Antibody variants against holo-[acyl-carrier-protein] synthase

The target was holo-[acyl-carrier-protein] synthase from Caldicellulosiruptor bescii: MIFNIGIDVVEVDRFKDMKRFDEFLKRVFTSCELEYIKQKRYNPETIAGYFAAKEAVAKALSTGVVFCFKDIEIQKGKTGCPMVKLYNRAEALCFELGIKNIVVSISHQKSVAVAVAIAEK

The starting binder was an antibody Fv: VH: QVQLVQSGAEVKKPGSSVKVSCKASGYNIEDYGISWVRQAPGQGLEYLGIIYSLIDTTNYNEKFKGRVTITADKSTSTAYMELSSLRSEDTAVYYCARTAFDDYYSPGPIDVWGQGTMVTVSS VL: DVVMTQSPLSLPVTLGQPASISCRSSQSLVPGKSPAPLYWFQQRPGQSPRRLIYKVSNRDSGVPDRFSGSGSGTDFTLKISRVEAEDVGVYYCMQGLQYPLTFGQGTKLEIK

In silico complex, binder last:
């Protein structure tokens, strides 16, 4: 049963000439995510996609929950599809709400990245 | 010393807009969020919304959907809250407040308050 | 929205005596292993609010140790072990679990 859905659209150009880029990355992404972003040579499309995915998941968790973006980790699954791992406040919220699974899909072009997240009970 | 200094009191007519400024000093405005909270005369505190200028993200209270706009100018270390379509019920003191990023290890979301800006909406 | 309900709304206290303020949330603030995002603010007459307690029981810098917070789930308490004249004002609890952040109605502490 679907609990909720979150959608986010992010402009790729945000990440091409960002001031305080290193601080942004450290504030938003987990070490695992940063390792993957580094592997992709800080490709703005990759960063936009992961950021959009984290925002979409946050929205799917009953929008407006106050927690750190690092509590939502986007990982590569065995098939190459993005997977969601939750920590701390986000993980606890899922347990409290009876959410058993969150699926996410990411698509991007040179100008925008789009992510959809579905939280399932 | 961390400080949030707000613009002066305003008197407005119903239907108009107000824009309140909040200048941050003693820290980098991008390291924290800026929340906006109001307090009607003799009443409690009501949350309007927040901006995190580092990540260019805002969140608004649905009660004010479409009427509140929160922005920040990083170069002047100043956040702004604009409330449109003013009504007499919007008469209140408006506060800006520094808010930690939602980090499990941070002390909490709101830690420093501005001095408040009285906005009076009267016919 | 998470509704925060304070009791009492008016609290006259004799100097030197203890005071206790209750705050109840409409839903549990216990997000698993994390400390509950429950905060206490003091607003002295004519001033902006000031944070006293963060995450249930942690005193902010410069807050006297006569202030303590406790509670879990939906029920939280602010205690003042010995009320002093400077403690006059309105006390608010606030939840940080979800937006919008919401406050209790306030408890006005006065000296008898």
């Amino acid at each position: 049963m679907i609990f909720n859905i979150g959608i986010d659209v992010v402009e790729v150009d945000r990440f091409k000439d960002m001031k305080r880029f290193d601080e942004f990355l450290k504030r938003v992404f987990t070490s695992c995510e940063l390792e993957y972003i580094k592997q992709k040579r800080y490709n703005p499309e990759t960063i936009a996609g992961y950021f959009a995915a984290k925002e979409a998941v946050a929205k799917a968790l009953s929008t407006g929950v106050v927690f750190c973006f690092k509590d939502i980790e986007i990982q590569k699954g065995k098939t190459g599809c993005p997977m969601v791992k939750l920590y701390n406040r986000a993980e606890a919220l899922c347990f409290e709400l009876g959410i058993k699974n969150i699926v996410v899909s990411i698509s991007h072009q040179k100008s925008v990245a789009v992510a959809v997240a579905i939280a399932e009970k | 010393q961390v400080q949030l200094v707000q613009s002066g009191a305003e008197v407005k007519k119903p239907g108009s807009s107000v824009k309140v400024s909040c200048k941050a000093s003693g820290y980098n405005i991008e390291d924290y969020g800026i929340s906006w909270v109001r307090q009607a005369p003799g009443q409690g505190l009501e949350y309007l919304g927040i901006i995190y200028s580092l990540i260019d993200t805002t969140n608004y209270n649905e009660k004010f959907k479409g009427r509140v706009t929160i922005t920040a100018d990083k170069s002047t270390s100043t956040a702004y809250m604009e409330l449109s379509s003013l009504r007499s019920e919007d008469t209140a003191v408006y506060y800006c407040a520094r808010t930690a990023f939602d980090d499990y290890y941070s002390p909490g979301p709101i830690d420093v308050w501005g001095q408040g800006t009285m906005v009076t909406v009267s016919s | 929205d998470v509704v925060m309900t304070q009791s009492p709304l008016s609290l006259p206290v004799t100097l030197g005596q203890p005071a206790s303020i209750s705050c109840r949330s409409s839903q549990s603030l216990v997000p698993g292993k994390s400390p509950a995002p429950l905060y206490w603010f003091q607003q002295r007459p004519g001033q902006s609010p000031r944070r006293l307690i963060y995450k249930v029981s942690n005193r902010d810098s410069g807050v006297p140790d006569r202030f303590s917070g406790s509670g879990s789930g939906t029920d939280f308490t602010l205690k003042i072990s010995r009320v002093e004249a400077e403690d006059v004002g309105v006390y608010y609890c606030m939840q940080g679990l979800q937006y919008p952040l919401t406050f209790g109605q306030g408890t006005k502490l006065e000296i008898k």

HC and LC denote the antibody's heavy and light chains, and residues are numbered sequentially along each chain. Every structure and outcome here was computed, and nothing was measured in a lab.

The site combined charged helices with nonpolar patches. On the target, Arg20, Glu23 and Arg27 faced the HC loops, while Phe24 and Phe69 offered an aromatic surface to CDR-H2. A target loop running from Gly64 to Cys68 met CDR-H3 and CDR-L3, and the helix carrying Arg89 and Glu96 lay by CDR-L1.

1. The first candidate carried HC D102V in CDR-H3. The original aspartate rested against target Phe67 and Cys68, and both its backbone and its side chain hydrogen bonded to the Cys68 backbone. The candidate ranked far lower than the start. It had no reliable pose, though valine's inability to make the side-chain hydrogen bond may have contributed.

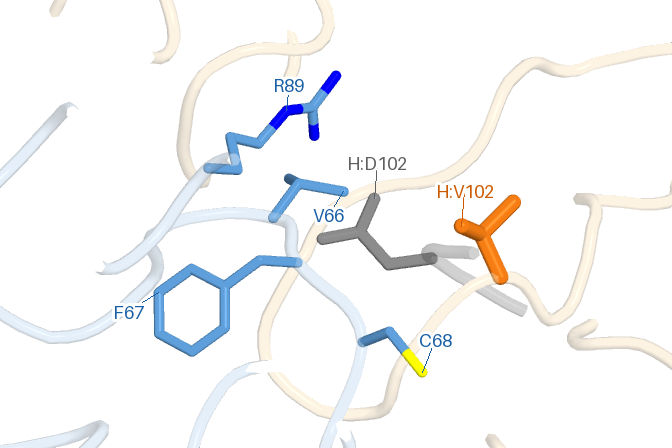
HC D102V is laid onto the starting pose, with the old side chain in gray, the new one in orange, and target Val66, Phe67, Cys68 and Arg89 in blue. Each close-up shows one of several predicted models, with close polar atoms joined by dashes; a bond that most other predictions lack is treated as absent in the text.

2. HC L54Y was paired with LC Y99F. The leucine lay against target Glu23, Phe24 and Arg27, and the LC tyrosine touched target Gly64. Together the substitutions were predicted to be damaging. The antibody could not be placed with confidence. A bulkier ring in CDR-H2 or a missing hydroxyl in CDR-L3 could have been responsible, and their effects could not be separated.

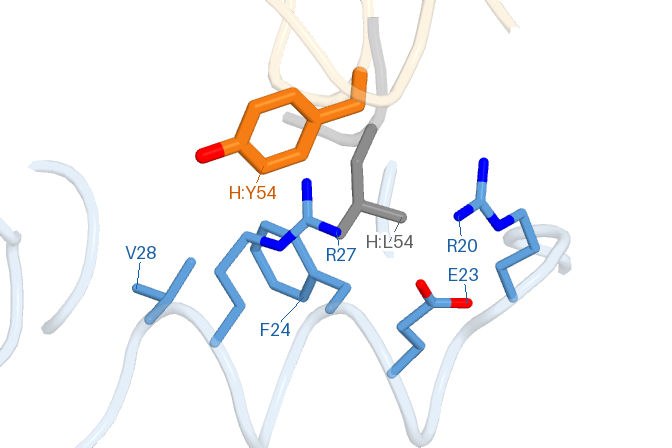
HC L54Y is shown with target Arg20, Glu23, Phe24, Arg27 and Val28.

3. HC F101Y and HC D103Y put two more tyrosines into CDR-H3. Phe101 had leaned on target Arg27, whereas Asp103 only grazed target Cys68. This pair ranked far below the start. No dependable pose emerged to show whether the hydroxyl at 101, or the added bulk and lost charge at 103, mattered more.

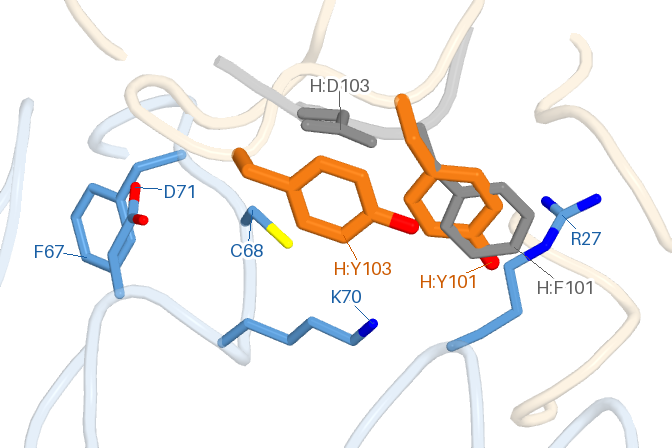
HC F101Y and D103Y are laid onto the starting pose near target Arg27, Phe67, Cys68, Lys70 and Asp71.

4. HC D102L placed a leucine where the aspartate had hydrogen bonded to target Cys68. It ranked lower than the start, though by less than the valine candidate. Its contacts were uncertain, but leucine likewise had no polar side-chain group to offer the target backbone.

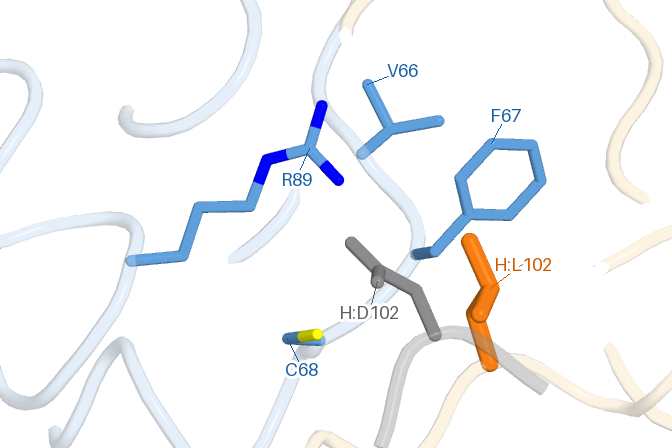
HC D102L appears beside target Val66, Phe67, Cys68 and Arg89.

5. HC D102N removed the charge from the same aspartate beside target Phe67 and Cys68, while keeping its approximate shape. The substitution was predicted to be severely damaging, and the pose was again unreliable. Asparagine can still form hydrogen bonds, so polarity alone seemed insufficient. In this background, the charge or particular bonding pattern of the carboxylate may have mattered.

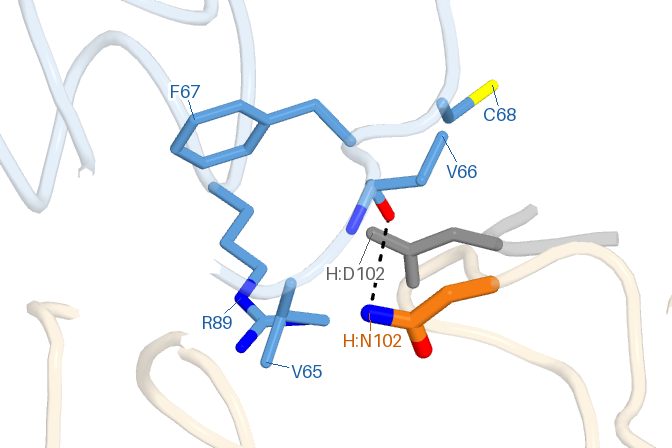
HC D102N is drawn with target Val65, Val66, Phe67, Cys68 and Arg89.

6. HC I55L exchanged one isomer for another in CDR-H2. The isoleucine nestled against target Phe24 and Phe69 and made a backbone hydrogen bond to target Arg14. The candidate ranked far lower than the start. Different branching might have disturbed the fit, but without a trustworthy pose the size of the drop went unexplained.

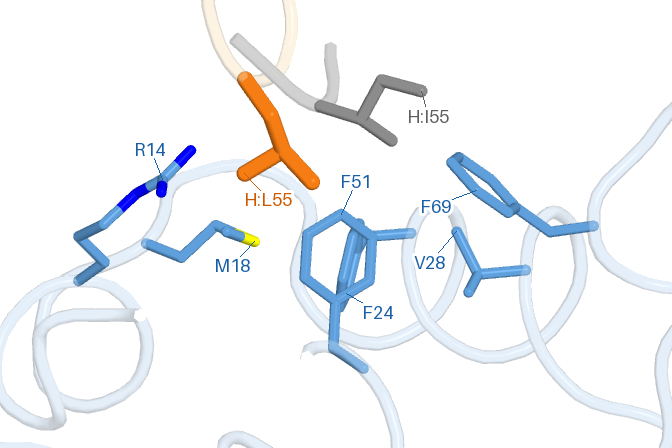
HC I55L is shown among target Arg14, Met18, Phe24, Val28, Phe51 and Phe69.

7. HC D103I altered only the aspartate that grazed target Cys68. It was predicted to be highly damaging, leaving the start as the running best. There was no convincing pose, and so faint an original contact did not explain the result. The aspartate may have supported the loop's shape or supplied a useful negative charge.

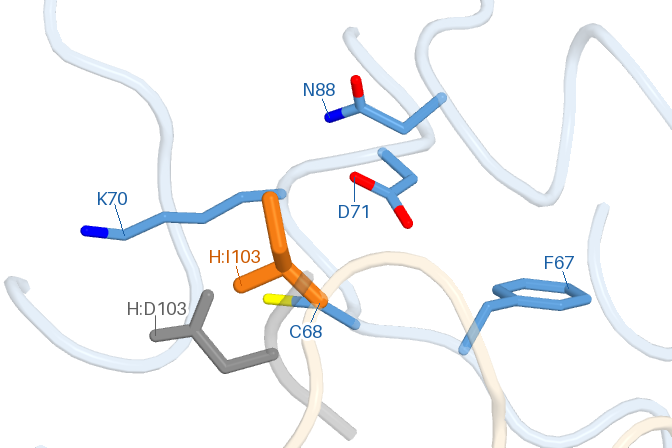
HC D103I is laid onto the starting pose beside target Phe67, Cys68, Lys70, Asp71 and Asn88.

8. LC S28H enlarged a CDR-L1 serine that had scarcely reached target Glu96. This candidate ranked higher and became the running best. The histidine lay against Glu96 and hydrogen bonded to it, probably helped by its longer reach. Nearby, LC Val30 gained contact with target Ala92 and Glu96, and LC Lys33 with target Asn88, suggesting that the loop had settled closer to the helix.

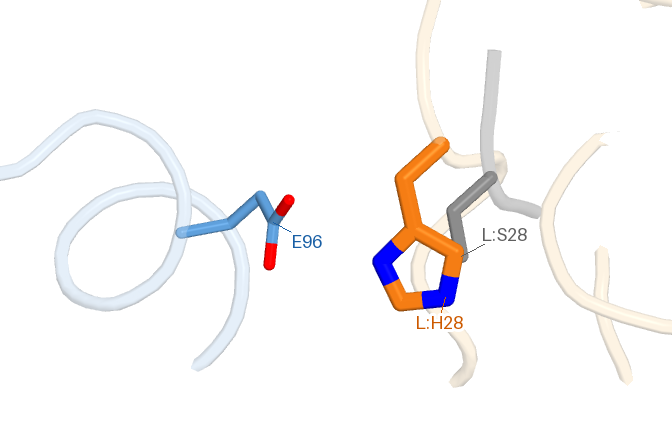
LC S28H is shown with target Glu96.

9. HC I55L was tried again, now with LC His28 present. In this running best, the isoleucine touched target Phe24, Phe51 and Phe69 and kept its backbone bond to Arg14. The substitution was predicted to be tolerated, ranking about level, and was not carried forward. Leucine preserved all those contacts, while elsewhere HC Asp102 replaced HC Asp103 in a salt bridge with target Arg89, among other shifts. The contrast with candidate 6 suggested that a better seated LC made the interface more forgiving.

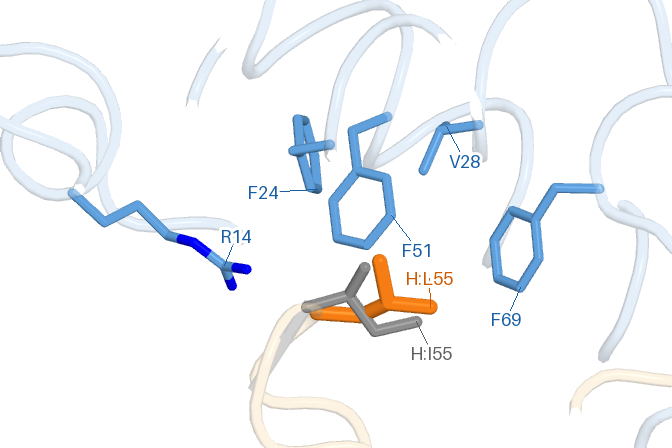
HC I55L appears with target Arg14, Phe24, Val28, Phe51 and Phe69.

10. HC D102P came together with LC P37D. By now HC Asp102 only brushed target Cys68, while LC Pro37 rested on target Arg89. The pair was predicted to be advantageous, and both substitutions entered the running best. In a shifted pose, HC Pro102 sat against target Val66 and Phe67, and LC Asp37 formed a salt bridge with Arg89. Salt bridges from HC Asp31 to target Arg27 and from HC Asp103 to Arg89 disappeared, as did the LC His28 hydrogen bond. A nonpolar ring on a nonpolar loop and an acid beside an arginine were both plausible gains, and neither could be credited alone.

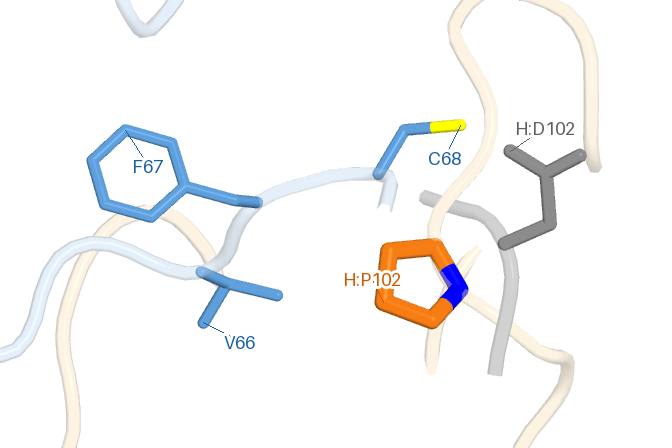
HC D102P is drawn beside target Val66, Phe67 and Cys68.

11. LC P31L replaced a CDR-L1 proline that touched target Arg89. The candidate ranked above the running best and took its place. Leucine kept the Arg89 contact and also reached target Val65, Ala92, Leu93 and Glu96. It probably filled a partly nonpolar space between the target's loop and helix that the compact proline had left open.

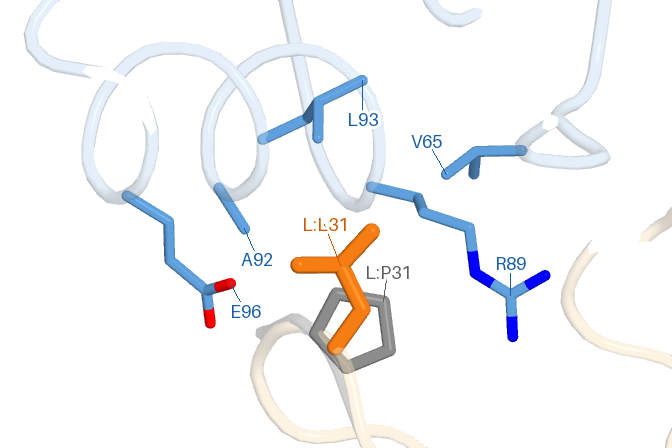
LC P31L is shown among target Val65, Arg89, Ala92, Leu93 and Glu96.

12. HC D31N and HC D103L removed two negative charges. Asp31 had formed a salt bridge with target Arg20 while sitting near the like-charged Glu23, and Asp103 had no consistent target partner. The candidate ranked far lower than the running best. Even so, HC Asn31 hydrogen bonded to target Glu23 and Arg27, and HC Leu103 touched target Cys68. Those gains may have been outweighed by the lost salt bridge and by LC Lys55 approaching the similarly positive target Arg89. The damage could not be assigned to either substitution, although candidate 7 had also fared poorly without Asp103.

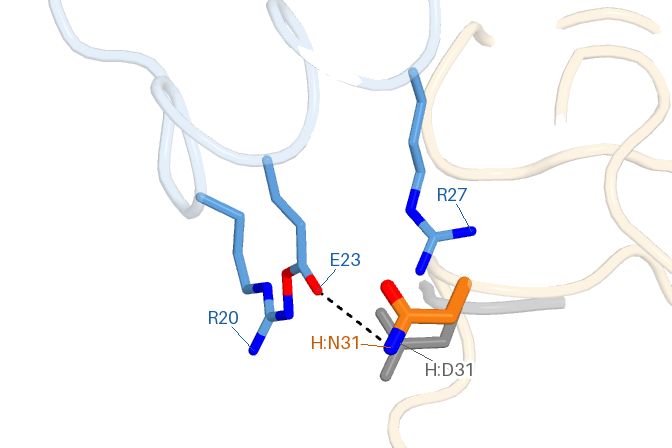
HC D31N appears with target Arg20, Glu23 and Arg27.

13. HC P102I was combined with LC Q98F. The proline had contacted target Val66 and Phe67, and the glutamine target Gly64 and Val65. This combination was predicted to be damaging and was not kept. HC Ile102 touched target Arg89 instead, LC Phe98 retained only Val65, and LC Leu31 lost its own Val65 contact. Either larger side chain might have upset the fit around the target loop.

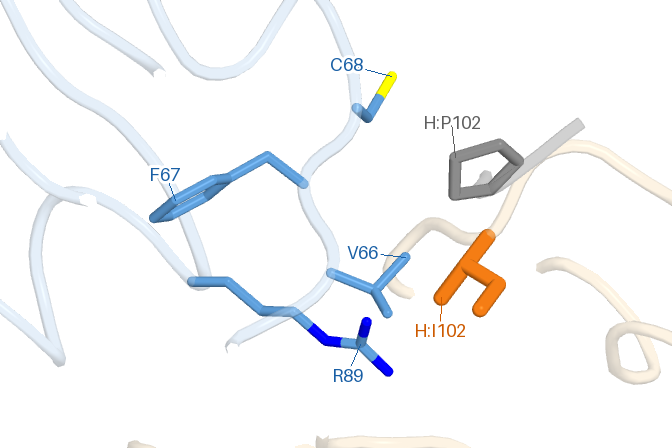
HC P102I is drawn with target Val66, Phe67, Cys68 and Arg89.

14. HC E30D shortened an acidic CDR-H1 side chain lying against target Arg20. The ranking was essentially unchanged, so the running best kept its glutamate. Aspartate made the same contact, suggesting that exact length mattered little here.

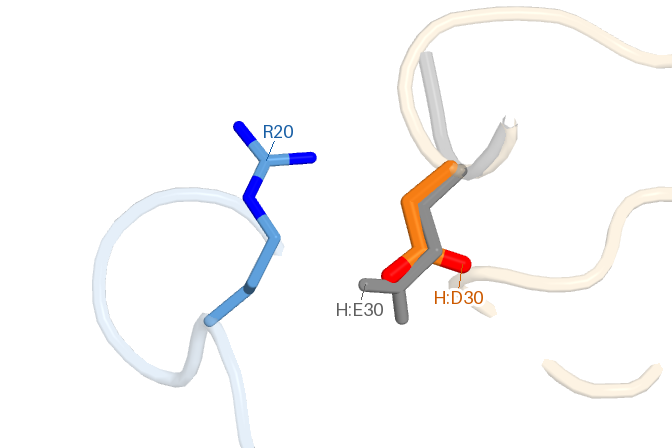
HC E30D is shown beside target Arg20.

15. LC G96M added a side chain to a CDR-L3 glycine in marginal contact with target Val66. It was predicted to be tolerated, with no clear advantage, and was not carried forward. Methionine settled against Val66, and HC Tyr104 gained contact with target Cys68, Asp71 and Arg89. Why the extra contacts brought no benefit was unclear.

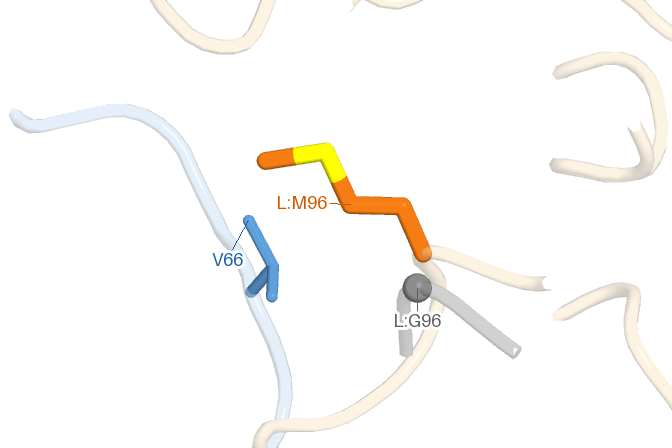
LC G96M appears next to target Val66.

The best design overall was candidate 11, which carried HC D102P with LC S28H, P31L and P37D and ranked far higher than the start. Its sequence was: VH: QVQLVQSGAEVKKPGSSVKVSCKASGYNIEDYGISWVRQAPGQGLEYLGIIYSLIDTTNYNEKFKGRVTITADKSTSTAYMELSSLRSEDTAVYYCARTAFPDYYSPGPIDVWGQGTMVTVSS VL: DVVMTQSPLSLPVTLGQPASISCRSSQHLVLGKSPADLYWFQQRPGQSPRRLIYKVSNRDSGVPDRFSGSGSGTDFTLKISRVEAEDVGVYYCMQGLQYPLTFGQGTKLEIK

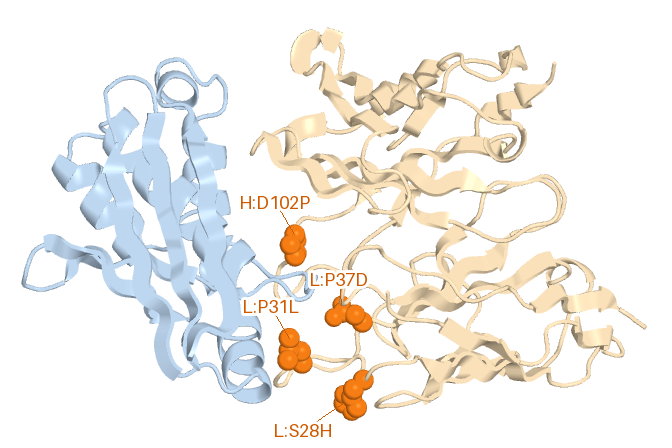
The final complex is shown with the target in pale blue, the antibody in pale orange, and side chains that differ from the start as orange spheres.

Taken together, the predictions favored a binder that held the target's Gly64 to Cys68 loop along with the neighboring helices. On the LC, that meant a nonpolar leucine at 31 reaching target Val65, Ala92 and Leu93, and backbone hydrogen bonds from LC Leu97 and Tyr99 to target Val66 and Gly64. An acid at LC 37 facing target Arg89 was favored jointly with proline at HC 102 against Val66 and Phe67. Histidine at LC 28 helped when introduced, although its hydrogen bond did not persist. On the HC, the best design kept aliphatic side chains at 54 and 55 against target Phe24, an aromatic ring at 101 on target Arg27, and an acid at 31 by target Arg20.

The predictions disfavored every candidate that traded HC Asp103 for a bulky, uncharged residue, as well as valine, leucine or asparagine at HC 102 in the starting background. Larger aromatics at HC 54 and LC 98 also fared poorly, though each was tested only in a pair. Additional contacts alone did not ensure stronger predicted binding, and the favored designs combined close nonpolar packing with acids near the target's arginines.